Client: A tryptophan on a target loop sits against this nanobody's CDR3. How do substitutions around that site fare? The target is an ABC-type bacteriocin/lantibiotic exporter from Cyanophyceae.

Target sequence: MHPAWAGAGGNWPAIDEVADARVVRQESEFSCAAACAEMLLQERGIDVTQAIIEQVTGVPIAPGMLASALNQFDPDTSGQWKGGFLDLPRATEWQVVEILNNTGLWAAVFWEVGARIGHMVIVEGLDRRGYILILDPWEGTRYRMKKEDFLQYWNLTGVYWSLG

Starting nanobody: QVQLVESGGGSVQPGESLRLSCQASGRNSRLLPMAWYRQAPGKQRELVARIYLLGSTHYGDSAWGRFTISRDNTRNTVYLQMTSLNVEDTAVYYCNGIRAGEDNEMIFFEYWGRGTQVTVSS

Backbone model:
Amino acid sequence: MHPAWAGAGGNWPAIDEVADARVVRQESEFSCAAACAEMLLQERGIDVTQAIIEQVTGVPIAPGMLASALNQFDPDTSGQWKGGFLDLPRATEWQVVEILNNTGLWAAVFWEVGARIGHMVIVEGLDRRGYILILDPWEGTRYRMKKEDFLQYWNLTGVYWSLG
Amino acid sequence: QVQLVESGGGSVQPGESLRLSCQASGRNSRLLPMAWYRQAPGKQRELVARIYLLGSTHYGDSAWGRFTISRDNTRNTVYLQMTSLNVEDTAVYYCNGIRAGEDNEMIFFEYWGRGTQVTVSS
């Protein structure tokens, strides 16, 4: 069970949750975004810790500020990290997920009733059943979520790589 | 700062239809998900339907097949079209919405309307 009231992990239905050493564990209750940024950069071969990211951004980190920090550390000029609301014309929330899954790893902000601060996780795509694959920095775990559960807790905000 | 105002409630006979409206007003009134809940006398409040900013929907068990939620983002308004109403649909219907902070989208605010009465009686 995850506390939901301080930006920590939540009580959303997680299927087959297991510890995974590849998942960066957040160092404090407010560090979920910085840990996610560390994972995003690691996937691109860039070794920057969540502590260094927090020195640039503070905590809790707005998705737009996180994207700005990612762009400072990521030398790739073929695109840029973007963060904030995902307001795509004529796409439903699930269609946005499908688009983002084609960009590589991306970060989603979850929210649940009673929380003032959301929780950021990494989306790794879908499994064969269409379940969403999550890397969660709260306790350094990976798990799956059904589409309906993901959409219930995902608040249309995130961070992703945009070619450009 | 955000106000949710429901309208369209009233008294109808079984089998009839009603359309509820909920308009969000106030500074930063664009709400990510909006939802209808209802509460009948002596019962707990239950989700009827939710619609997300980009049009995805979710329906509670009581609404399946009979109710349709929709939204007009240019008017910041959500609608609940209710058809084939029966006595068990008698309740106060509440509009709900969630707004993310403009400066930090990791911070959220939840809003409720005052409710609108729907009465189905034979």

Consultant: That is target Trp111, touched by binder Ile98 and Phe108, with each chain numbered sequentially rather than by an antibody scheme. All structures and outcomes here are computed, and none is confirmed by experiment.

Client: What would you anticipate from L32F+R50Q+L54I in the binder?

Consultant: A decline in predicted binding. Binder Leu32 rests on target Phe85 and Asn155, Arg50 grazes target Gln152, and Leu54 lies against target Thr92, Glu93 and Leu156. The variant cannot be placed reliably, so the cause is unclear.

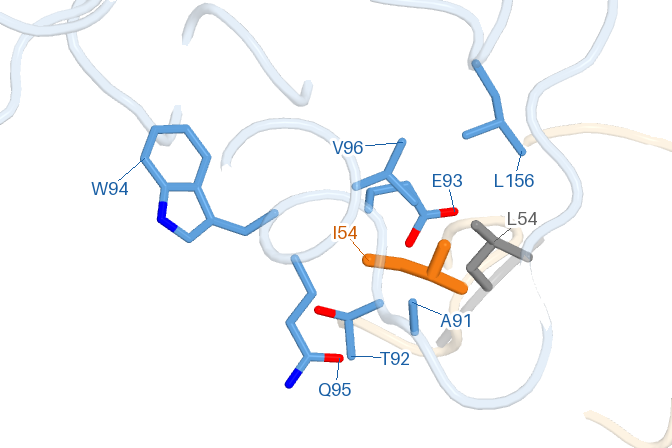
L54I overlaid on the earlier pose near target Thr92, Glu93 and Leu156, with the old side chain gray, the new one orange and target residues blue. Throughout, dashed lines are the polar contacts of just the one model drawn; the text goes by what most predictions agree on, which may be fewer bonds.

Client: Would you keep L53F+A100D+E105T or drop it?

Consultant: Drop it; modelled binding suffers. Binder Leu53 touches target Leu156, while binder Ala100 and Glu105 meet target Phe85. Aspartate may sit poorly beside that nonpolar ring, but there is no dependable pose to check.

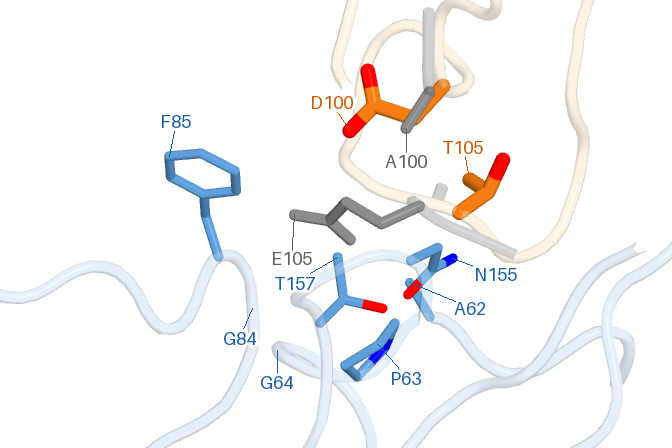
E105T and A100D near target Pro63, Phe85 and Thr157.

Client: Will the target be bound less tightly after Y52K+L53W+I98M?

Consultant: No, more tightly, by prediction, making this the best design so far. Binder Lys52 keeps the tyrosine's hydrogen bond to the target Leu151 backbone, adds one to Trp154, and forms a salt bridge with target Glu93. Binder Met98 stays on Trp111, while Trp53 has no stable contact. The charge pairing may help, but it is not isolated: binder His58 also gains contact with target Gln152, and binder Glu110 bonds to the target Gly114 backbone.

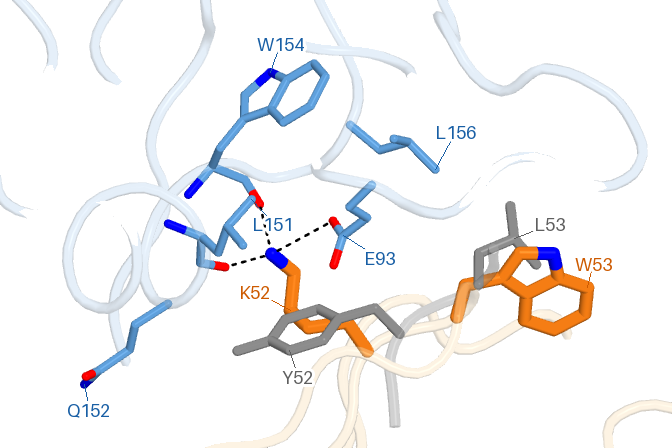
Y52K and L53W near target Glu93, Leu151 and Trp154.

Client: From there, does M98Y+F108W+E110S leave binding intact?

Consultant: No, it is predicted to impair binding severely, with no credible pose. Binder Phe108 nestles among target Trp111, Arg116, Ile117, Gly118 and Asn155, and binder Met98 shares Trp111. Enlarging both may crowd the site, while serine may fall short of Glu110's bond.

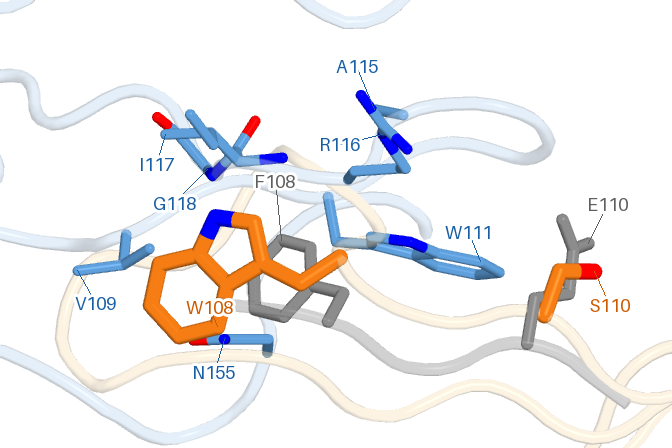
F108W and E110S overlaid on the earlier pose near target Trp111, Arg116 and Gly118.

Client: What do you expect of R50N+N96D+E110P?

Consultant: A steep computed decline. Binder Arg50 and Asn96 only brush target Val113, whereas Glu110 leans on it and bonds to Gly114. Proline cannot donate a hydrogen bond and could bend CDR3, though the variant's placement is too uncertain to tell.

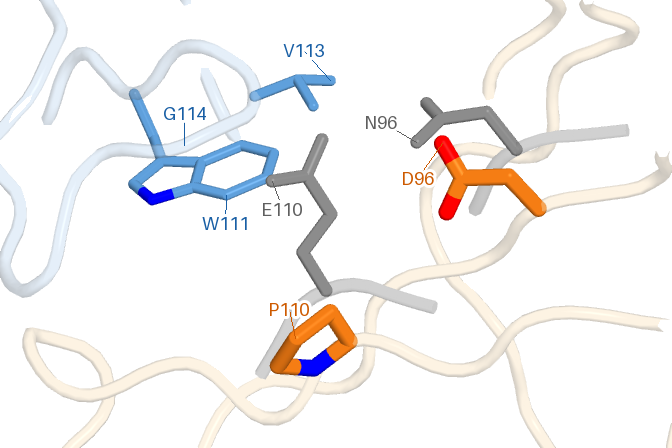
E110P and N96D near target Trp111, Val113 and Gly114.

Client: Is P33M+E105L+F108W one to keep?

Consultant: Drop it; predicted binding suffers badly, and no clear pose emerges. Binder Pro33 and Phe108 both touch target Trp111, and binder Glu105 meets target Pro63, Phe85 and Thr157. F108W recurs in a large loss, which makes it suspect without isolating it.

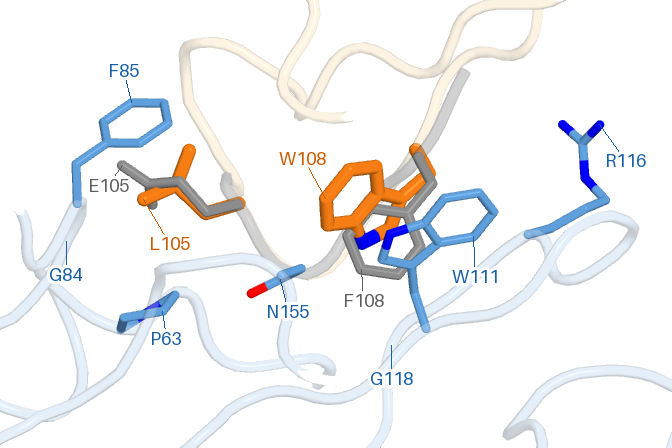
F108W and E105L near target Pro63, Phe85 and Trp111.

Client: Is the target held less tightly after L32T+M98F?

Consultant: No, about equally tightly in the model, so neither is carried forward. Binder Thr32 still touches target Phe85. Binder Phe98 keeps Trp111 and adds target Val113, perhaps offset by Phe108 no longer packing against Arg116 and Glu110 losing its Gly114 bond.

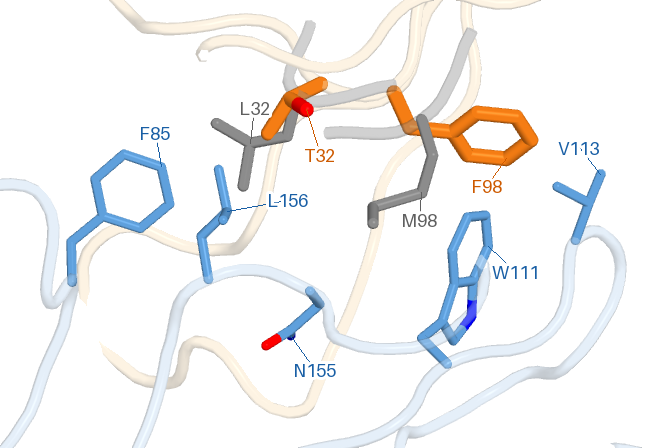
M98F and L32T near target Phe85, Trp111 and Val113.

Client: Does binding survive R50S+M106I+F108H intact?

Consultant: No, it is expected to weaken. The backbone bonds from binder 106 and 108 to target Gly118 and Arg116 persist. But Ile106 gives up methionine's contacts with target Pro63, Val109 and Met120 for Pro60, and His108 packs only against Trp111, despite bonding to Asn155. Binder Ser50 makes no lasting contact. Backbone pairing seems to need nonpolar packing around it.

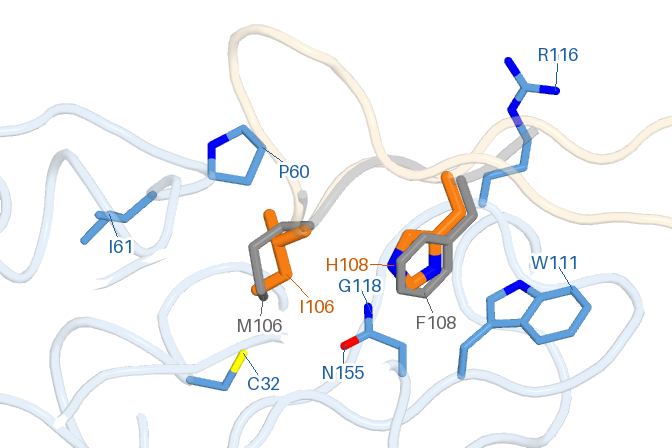
F108H and M106I near target Pro60, Trp111, Gly118 and Asn155.

Client: What outcome would E105N+M106W bring?

Consultant: A large predicted decline, without a trustworthy pose. Flexible binder Met106 fits among target Pro63, Val109, Gly118 and Met120, where a rigid indole may not. Shortening binder Glu105 could also cost packing.

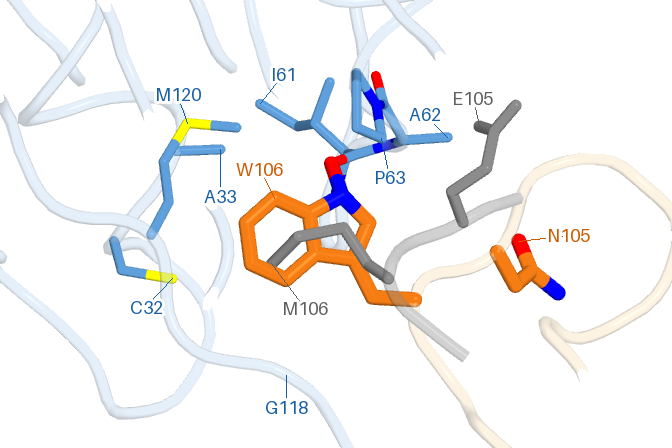
M106W and E105N near target Pro63, Gly118 and Met120.

Client: Keep or drop H58F+E105N+M106V?

Consultant: Drop it; computed binding falls sharply. Phenylalanine cannot reproduce binder His58's hydrogen bond to target Gln152, and valine lacks methionine's reach. These are inferences, since the pose is unresolved, and E105N may contribute in both rounds.

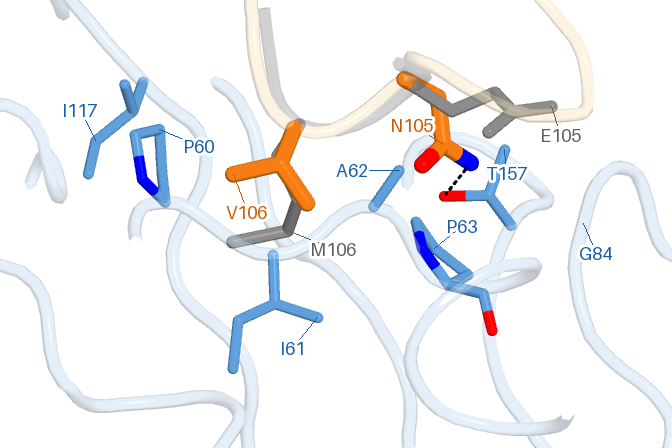
M106V and E105N near target Pro60, Pro63 and Thr157.

Client: Will P33N+A100M+D103N loosen binding?

Consultant: No, it is predicted to be about as tight, and the best design so far stands. Binder Asn33 only skims Trp111, where proline packed. Met100 touches target Phe85 as alanine did, and position 103 remains marginal beside target Ala62. These positions appear tolerant.

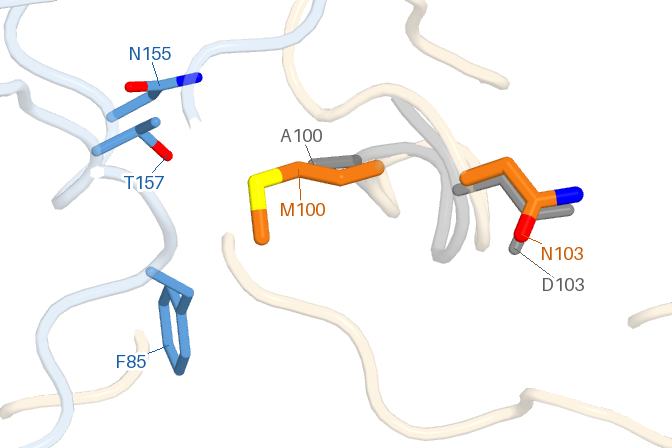
A100M and D103N with target Phe85, Asn155 and Thr157.

Client: Does S29A+P33S+S56N leave binding intact?

Consultant: Yes, and modelled binding improves, so all three are carried forward. Binder Asn56 trades serine's hydrogen bond to target Glu93 for packing against target Leu151. Ser33 eases off Trp111, and position 29 still has no settled contact. Asparagine's extra reach may help, but the contacts do not clearly explain the gain.

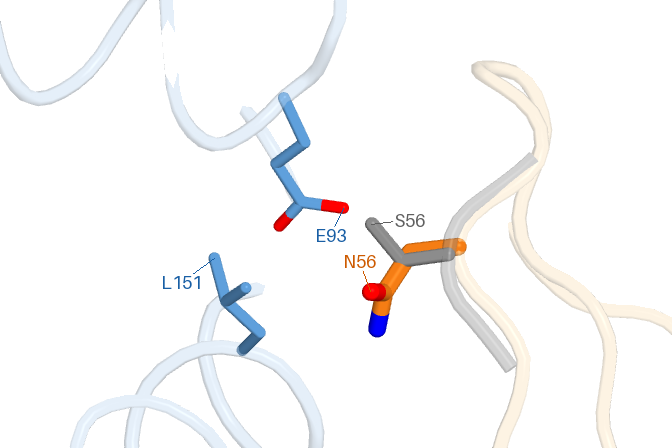
S56N near target Glu93 and Leu151.

Client: What would you anticipate with R50Y+K52T?

Consultant: A major decline in predicted binding, with no reliable placement. Threonine is probably too short for binder Lys52's bonds to the target Leu151 and Trp154 backbones, and has no charge to pair with Glu93. Binder Tyr50 might also crowd Trp111 and Val113, which arginine only grazes.

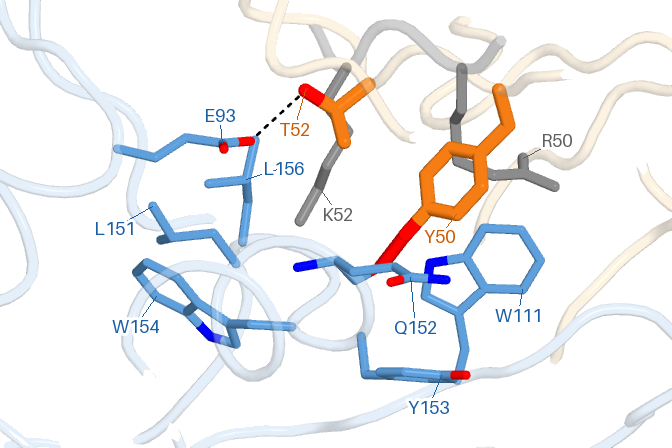
K52T and R50Y near target Glu93, Trp111, Leu151 and Trp154.

Client: Would you keep W53M+E110Y?

Consultant: Either way; expected binding hardly shifts, so it is not adopted. Binder Tyr110 keeps the Gly114 bond and adds bonds to target Trp111 and Ala115, but leaves Val113. Binder Met53 keeps target Leu156 and swaps Phe85 for Asp87, while binder Phe108 loses Asn155. Extra hydrogen bonds need not yield a net gain.

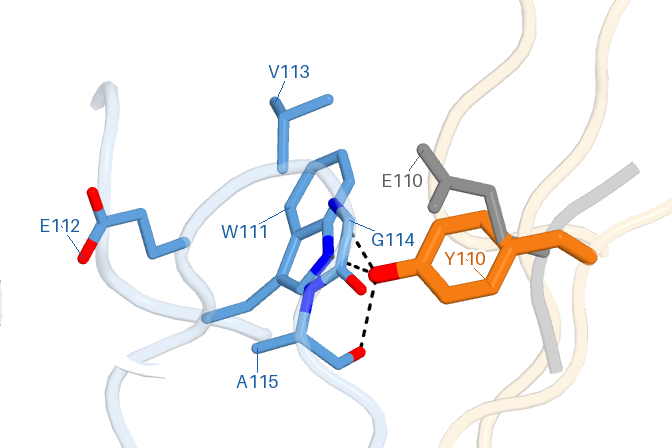
E110Y near target Trp111, Val113, Gly114 and Ala115.

Client: Will the target be bound less tightly after R30Y+S33K+E110L?

Consultant: Yes, far less tightly, by prediction. Binder Tyr30 keeps Phe85 but loses arginine's salt bridge with target Asp87. Leu110 keeps Trp111 but loses Val113 and the Gly114 bond, and binder Met106 slips off target Met120. Binder Lys33 packs against Trp111 and bonds to the Gln152 backbone, apparently without compensating.

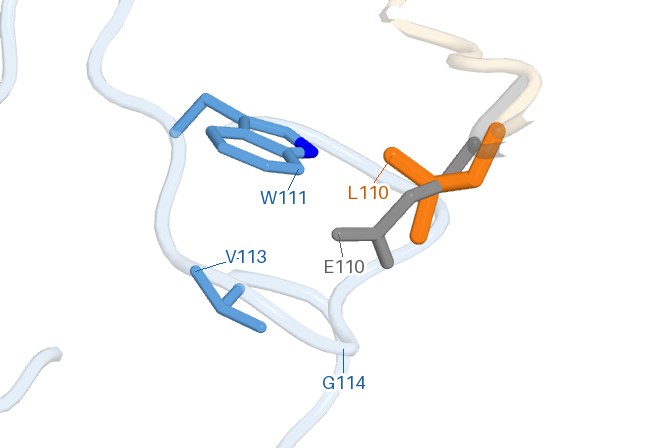
E110L near target Trp111, Val113 and Gly114.

Client: Does W53L+L54V+I107A preserve binding?

Consultant: No, computed binding is greatly impaired and the pose is uncertain. Binder Trp53 touches target Phe85 and Leu156, Leu54 meets target Asp87, Glu93 and Leu156, and Ile107 brushes target Arg116. Leucine at 53 is accommodated in the starting design, so trimming 54 or 107 seems the likelier cause.

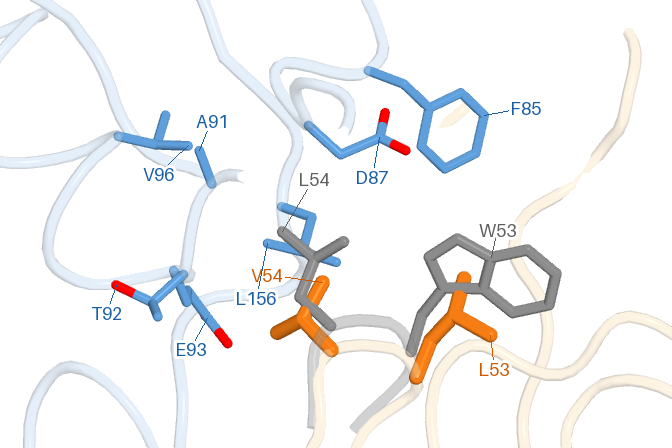
L54V and W53L near target Phe85, Asp87, Glu93 and Leu156.

Client: What would you expect from R50Q+G101A?

Consultant: A large predicted improvement, and both are kept. Binder Gln50 just grazes target Gln152, where arginine grazed Trp111 and Val113, and position 101 has no stable contact before or after. Binder Lys52 gains packing and a backbone bond at Gln152, losing its salt bridge and its Leu151 and Trp154 bonds. The binder Trp53 backbone now bonds to Glu93. Direct contacts do not explain the gain; the loops may settle differently. R50Q also appears in the first round's decline, so its companions may matter.

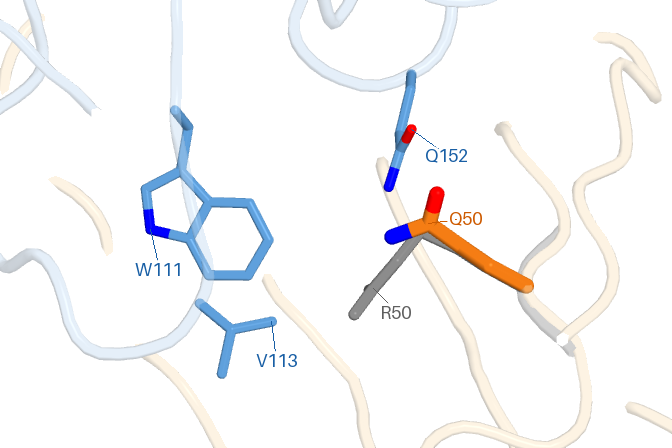
R50Q near target Trp111, Val113 and Gln152.

Client: Which design is best overall?

Consultant: That one, carrying S29A+P33S+R50Q+Y52K+L53W+S56N+I98M+G101A. It is predicted to bind far better than the start, with a confidently modelled interface.

Final sequence: QVQLVESGGGSVQPGESLRLSCQASGRNARLLSMAWYRQAPGKQRELVAQIKWLGNTHYGDSAWGRFTISRDNTRNTVYLQMTSLNVEDTAVYYCNGMRAAEDNEMIFFEYWGRGTQVTVSS

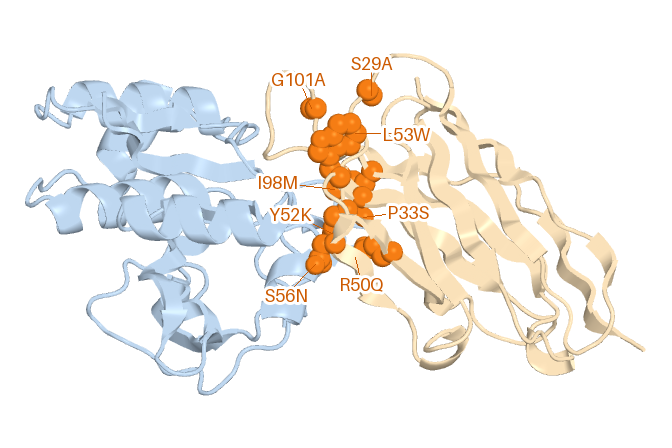
The whole final complex, with the target pale blue, the binder pale orange and side chains that differ from the start as orange spheres.

Client: So what does this target want from a binder?

Consultant: The predictions favor a CDR3 whose backbone pairs with target Arg116 and Gly118. Around that pairing, they favor slender methionine at binder 106, reaching target Pro63, Val109 and Met120, and phenylalanine at 108 against Trp111. Binder 98 suits a nonpolar side chain, 105 is best left as glutamate, and 110 suits glutamate or tyrosine, both able to bond to Gly114.

In CDR2, they favor binder Lys52, Leu54, Asn56 and His58 against the patch formed by target Glu93, Leu151, Gln152 and Leu156, although the lysine's salt bridge appears dispensable.

They disfavor variants with bulkier or beta-branched residues at binder 106, tryptophan or histidine at 108, beta-branched residues at 52 or 54, and serine, proline or leucine at 110. Every round combines substitutions, so these preferences remain inferences.